Designing a minibinder against large ribosomal subunit protein bL21c

Target sequence: MKTKTYAIIEIGGKQLFIKKNYFYDINHINSQIGSIISLNKILLIQRNKLILIGKPYLKSVIIEAEILKHFQEKKILVLKMKRKKKQKRKQGYRNKLTRIFISNILLTNTFH

Starting binder sequence: DEDFDYEERVRMLLEQLREINKIIELVKEHDELLQVDDGREGKIERISKKEALEMLYRMKARFEEQLIEELEKN

Predicted structure:
């Protein structure tokens, strides 16, 4: 009787496969730590054998995520050397990240 | 260390690729459970297996692009 629900979302410009009660590190978003946000770019949800796909995004699903923290990846090193354009002022790039916790995945309609 | 974080991100992307492959196989086996939400509240429609697979392979390709991007960091 266990229901397994998985989703594919787009957040921070990247696609992510998520499950309820897991945390994920994504590109930084401007949200206060401790706040609950609703994810609005949901590409697919799977609930057991039901597969619902968005065109392009689902409107019948609510996914809530809690903002756990913001931090930076420590080491960003080799990536820029491929670019010839000399050091455009942005030195020492560090990817800003946000850790989110998927607290709820709710389907708002009855699906077969 | 940074090698550890890199390996973990790559491992997670590989896991995501495995998961979407499982969904693709499920779709190949069953089409009565394939539905699409076209952005209208309450409007859920069936879609063809062919269209669903096209959309799924597009999602898989995006995961593959993300993996390649991570591999190119190191």

All structures and binding outcomes here are computed predictions, and none has been measured.

1. Against the starting design, R9→L/I44→V/F63→Y/E69→D likely loses on predicted binding and is set aside. The binder's helices give up their salt bridges to target E73 and K14, and the smaller V44 on the second strand keeps target F111 but not L52. Y63 gains a hydrogen bond to the backbone of target F17 but leaves I8. Any of these losses could contribute.

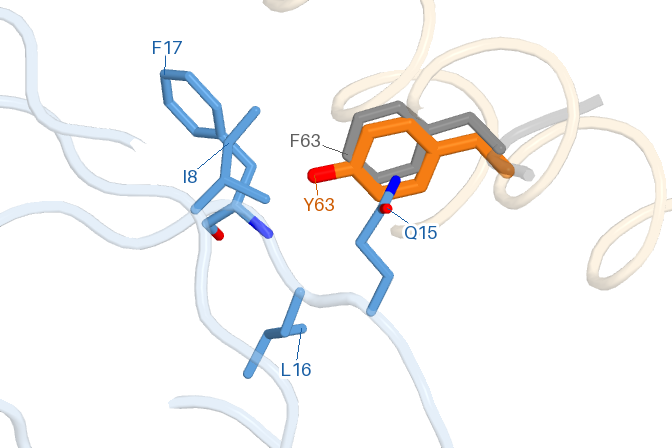
F63→Y beside target I8, Q15, L16 and F17, with the old side chain gray, the new one orange and target residues blue. Here and below, any dashes link polar atoms that lie close in one sampled model; a bond that most other predictions lack is treated as absent in the text.

2. The E51→D/E69→L mutant is predicted to bind about as well as the starting design, which stays. Both changes lie on the second helix and remove salt bridges, to target K55 and K14 respectively, while binder M12 picks up target Y24. Neither ion pair seems essential, perhaps because water competes for such charges.

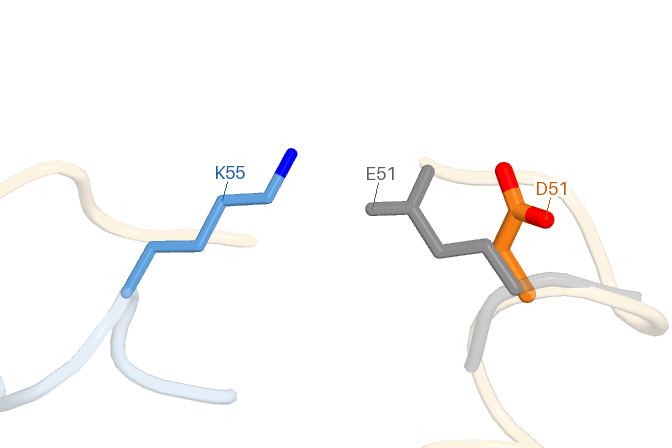
E51→D near target K55.

3. With F63→Y/K73→N, the binder is expected to bind far less avidly, and the mutant is dropped. Binder K73 only grazes target N95, so little is lost there. F63, however, lies against target I8, Q15, L16 and F17, and tyrosine keeps only Q15. I suspect the added hydroxyl is hard to accommodate on this largely nonpolar patch.

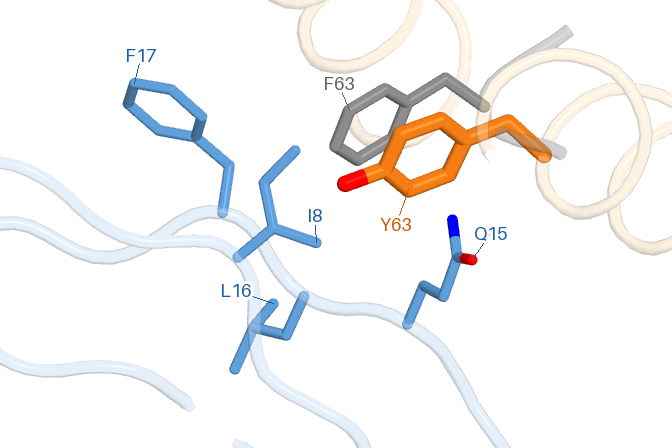
F63→Y with target I8, Q15, L16 and F17.

4. Against the starting design, E2→L/D38→E/I47→M/R62→A likely ties on predicted binding and is not kept. L2 now meets target K74, E38 reaches K59, and M47 rests on I53 and K55. Meanwhile A62 cannot make the arginine's salt bridge to target E10, and the pose moves, undoing the backbone pairing of binder Q35 with target I51 and I53. Gains and losses may simply cancel.

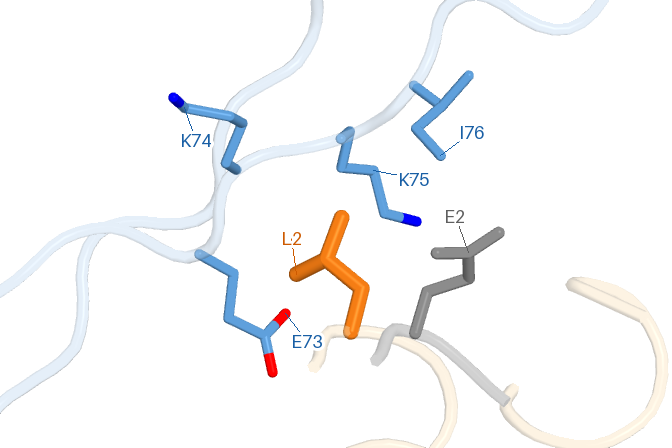
E2→L near target E73, K74, K75 and I76.

5. The Q16→H/N74→Q mutant is predicted to bind much like the starting design, so nothing carries forward. On the first helix, histidine preserves the glutamine's packing and backbone hydrogen bond with target F17, and adds contact with L16. The binder's C-terminal residue has no lasting hold on the target either way.

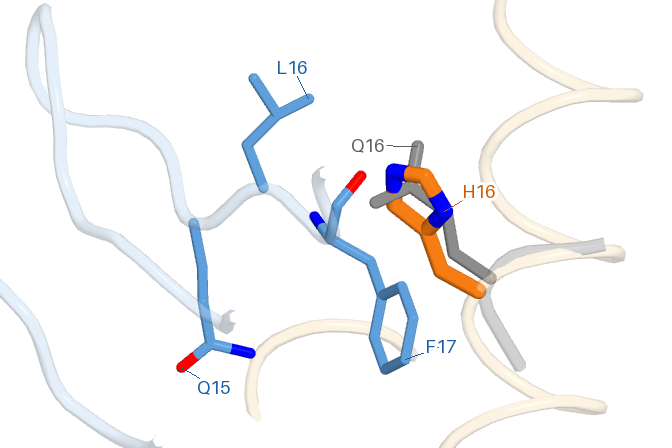
Q16→H beside target Q15, L16 and F17.

6. With Q16→F/L33→D, the binder may well bind more avidly in the model, and this becomes the best design so far. F16 gives up the hydrogen bond but spreads across target L16, F17 and Y24, a natural setting for an aromatic ring. On the first strand, D33 touches target L50 instead of K49 and keeps its backbone bond to I51. The ring is the more plausible source of the gain, though the changes are not separated.

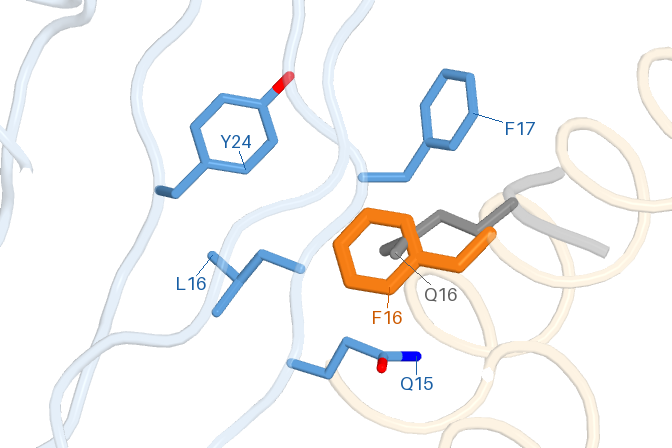
Q16→F with target Q15, L16, F17 and Y24.

7. Against the best design so far, L34→E/G39→I likely loses on predicted binding and is discarded. Glutamate abandons the leucine's hydrophobic contact with target I51. In the loop, I39 finds target L52, but the binder settles differently and its D33 no longer pairs with target I51. Fraying of the strand pairing could explain the loss.

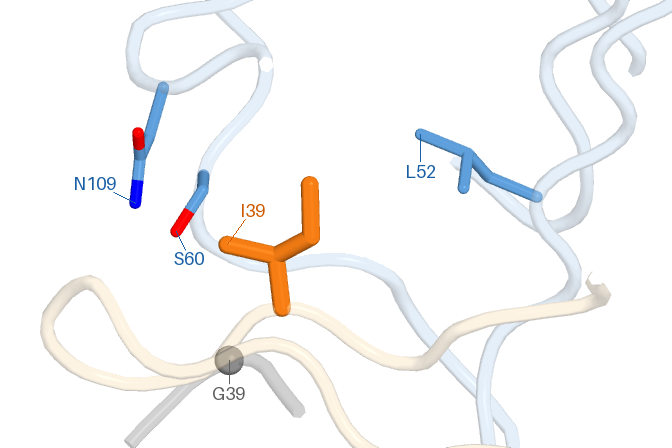
G39→I near target L52, S60 and N109, with the old binder overlaid on the new pose.

8. The D3→I/M59→D mutant is predicted to bind far less avidly than the best design so far and is rejected. The model finds no reliable arrangement for the complex. Binder D3 only brushes target L79, whereas M59, on the second helix, nestles against target I8, L43 and L44. Burying a carboxylate among those aliphatic side chains would be costly, and is the probable cause.

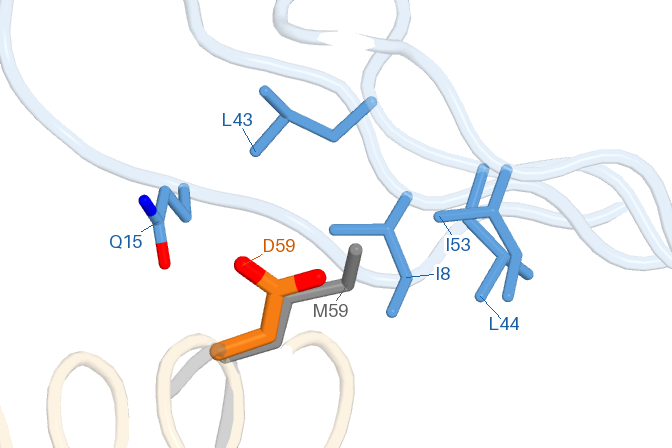
M59→D with target I8, Q15, L43, L44 and I53.

9. With E2→S/R9→N, the binder is expected to bind just as before, and the changes are left behind. Binder position 2 is marginal with either residue. N9 only skims target E73, where arginine makes a salt bridge, so that ion pair also appears dispensable.

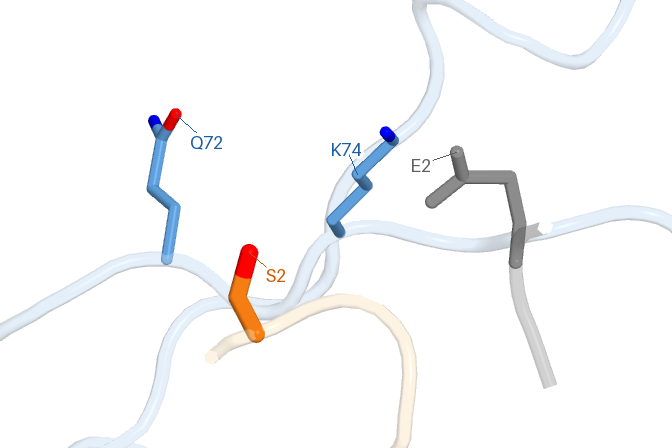
E2→S near target Q72 and K74, with the old binder overlaid on the new pose.

10. Against the best design so far, R9→Y/F16→I/V36→F/Q66→L likely loses heavily on predicted binding and is dropped. Y9 moves from target E73 to K14 and Q15, I16 trades Y24 for I8 and Q15, and F36 trades K55 for I51 and I53. L66 cannot make the glutamine's hydrogen bond to the target Q15 backbone. The binder repositions and its D33 unpairs from target I51, so the new hydrophobic contacts may come at the expense of overall fit.

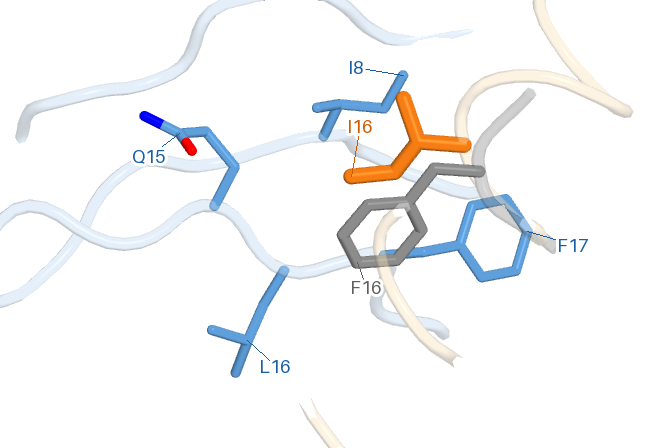
F16→I with target I8, Q15, L16 and F17, the old binder overlaid on the new pose.

11. The Q35→K/L56→I mutant is predicted to bind more avidly and takes over as the best design so far. K35 preserves the strand's backbone bonds to target I51 and I53 and adds a hydrogen bond to the backbone of H112. On the second helix, L56 hardly reaches target L44, but I56 sits against both L44 and I53, perhaps because its branching suits that surface. Binder I44 also gains target F111. Either change could be responsible.

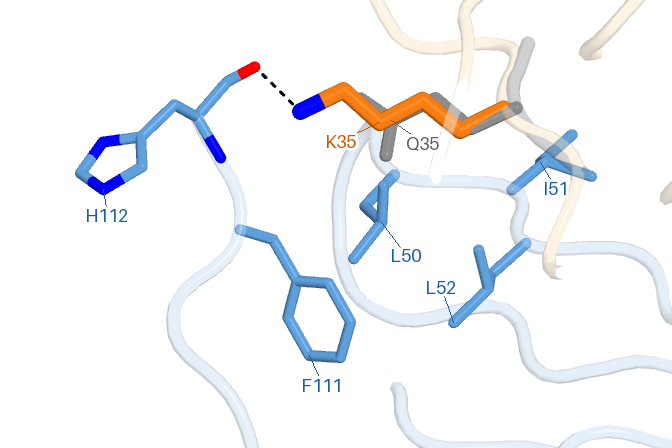
Q35→K with target L50, I51, L52, F111 and H112.

12. With D37→E/M59→H, the binder may well bind as before in the model, and neither change is retained here. E37 loses target L52 but keeps its hydrogen bonds to I53, K55, K59 and S60. H59 leaves target I8 and L44, holds L43 and adds a side-chain hydrogen bond to Q15. Unlike aspartate, histidine can stay neutral and offers a ring for packing, which may explain the tolerance.

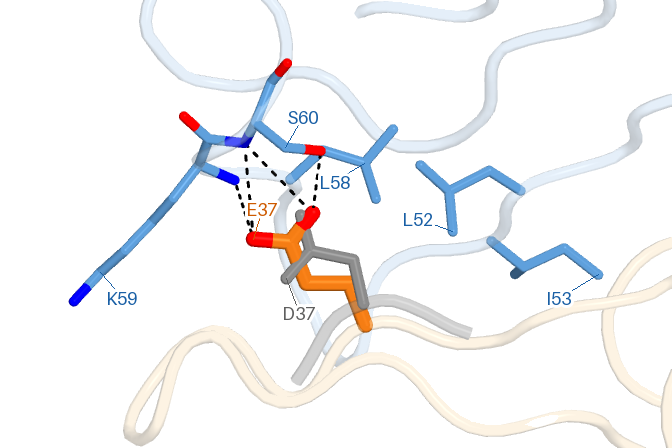
D37→E with target L52, I53, L58, K59 and S60.

13. Against the best design so far, E2→W/D5→H/R9→T/V27→Y likely loses by a wide margin on predicted binding and is set aside. H5 looks attractive, removing a like-charge approach to target E73 and adding D25, F71 and L97, while W2 exchanges target I76 for K74. But T9 loses its salt bridge, Y27 finds no partner, and binder D33 parts from target L50 and I51. The disturbed strand may matter most, though its cause is unclear.

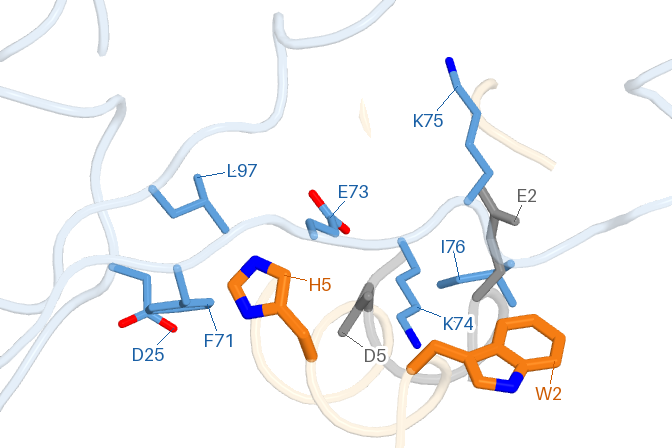
D5→H and E2→W near target D25, F71, E73, K74, I76 and L97.

14. The R9→K/I44→Q/R46→I/F63→V mutant is predicted to bind much less avidly than the best design so far and is discarded. K9 keeps target E73, Q44 keeps F111, and I46 loses only a glancing contact with H112. V63, however, reaches just target Q15. The pose changes, taking binder F16 off target Y24 and binder I20 off target I8. Valine is probably too small to replace the ring.

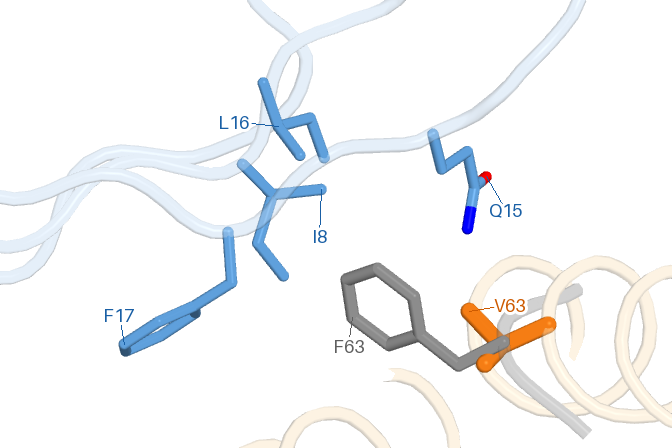
F63→V with target I8, Q15, L16 and F17.

15. With E19→L/D33→L/K35→E/G39→Q, the binder is expected to bind about as avidly as before, and the mutant is not kept. L19 and L33 reproduce their predecessors' contacts. E35 loses target L50 and H112, while Q39 gains a backbone bond to target K55 and touches P56 and K59. The strand pairing survives, which may explain the tolerance, since it runs through main-chain atoms.

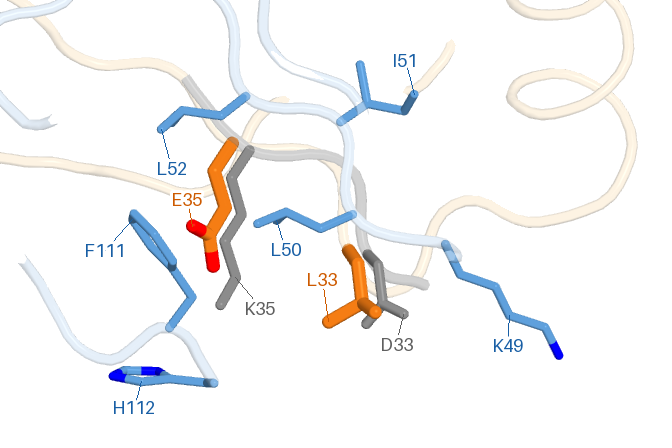
K35→E and D33→L along target K49 to L52, near F111 and H112.

16. Against the best design so far, R9→K/I20→F likely loses badly on predicted binding and is rejected. Locally little differs: K9 still pairs with target E73, and F20 on the first helix still meets I8. Yet on the second helix, binder M59 loses target I8, R62 its bond to the target G13 backbone, and F63 its contact with target F17. The bulkier F20 may be crowding its neighbors off the surface.

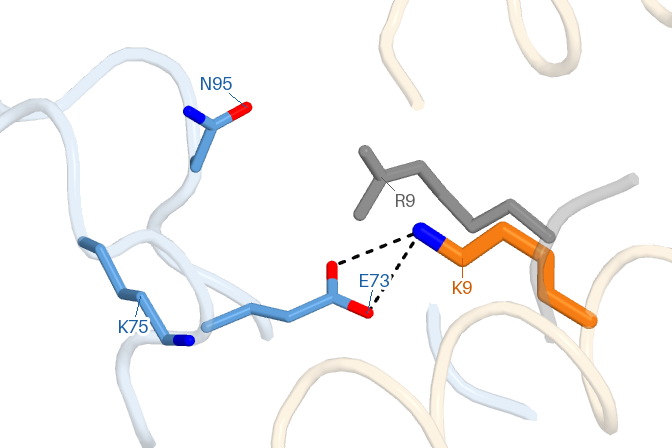
R9→K near target E73, K75 and N95.

17. The E2→D/M12→Q/E32→M/D37→E mutant is predicted to bind more avidly and becomes the best design so far. Where M12 has no lasting contact, Q12 lies against target Y24 and hydrogen-bonds to the D25 backbone. M32, just before the first strand, lays a nonpolar side chain on target K49 and I51, where glutamate only grazes K49. D2 lets go of target I76, and E37 behaves much as in mutant 12. Q12 and M32 are the likeliest contributors, though neither is tested alone.

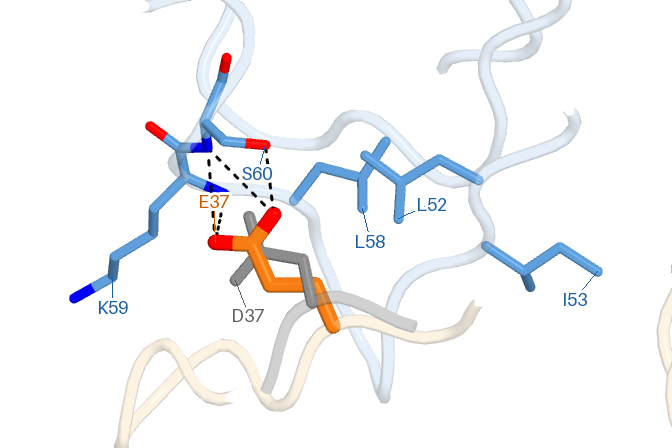
D37→E beside target L52, I53, L58, K59 and S60.

18. With F63→Y/Q66→D, the binder may well bind less avidly in the model, so both changes are dropped. Y63 withdraws from target I8, L16 and F17 and only skims Q15. The shorter D66 loses the glutamine's hold on target K14 and Q15, and binder F16 and I20 lose target Y24 and F17 respectively. Every mutant carrying Y63 fares worse, which points to the hydroxyl, though other changes always accompany it.

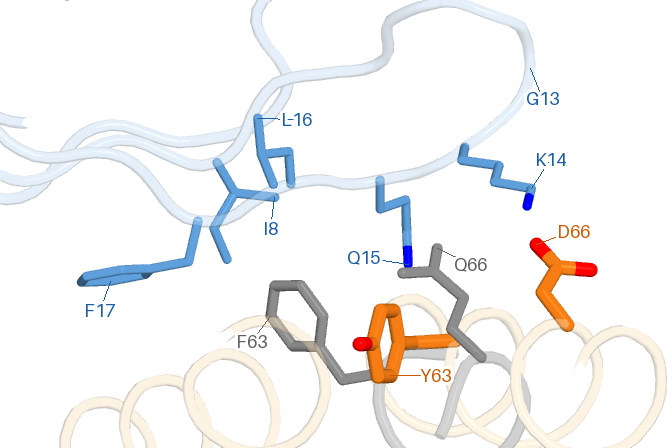
F63→Y and Q66→D with target I8 and G13 to F17.

The best design overall is mutant 17, which carries E2→D/M12→Q/Q16→F/E32→M/L33→D/Q35→K/D37→E/L56→I. It is predicted to bind far better than the starting design, with a confidently modelled interface.

Final binder sequence: DDDFDYEERVRQLLEFLREINKIIELVKEHDMDLKVEDGREGKIERISKKEALEMIYRMKARFEEQLIEELEKN

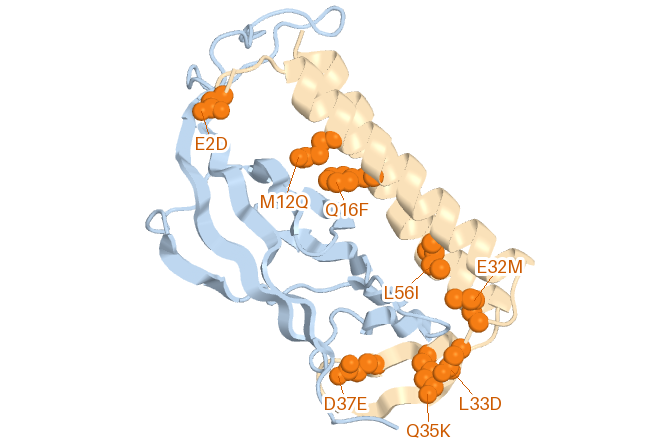
The final complex, with the target pale blue, the binder pale orange and side chains that differ from the start as orange spheres.

For this target, the predictions favor a closely fitted hydrophobic center: binder F63 and I20 over target I8 and F17, an aromatic at binder 16 reaching target Y24, and aliphatic side chains at binder 56 and 59 against target L43, L44 and I53. They also favor unbroken backbone pairing between binder 33 to 37 and target I51 to K55. Binder 33 and 35 accept varied side chains, 37 takes either acid, and 32 and 34 appear best kept nonpolar. Glutamines at binder 12 and 66 suit the exposed target backbone at D25 and Q15.

The salt bridges from binder 9, 51, 62 and 69 appear negotiable. The changes to avoid, all inferred from combined mutants, are aspartate at binder 59, tyrosine or valine at 63, a bulky ring at 20, and anything that peels the start of the binder's strand away from target I51.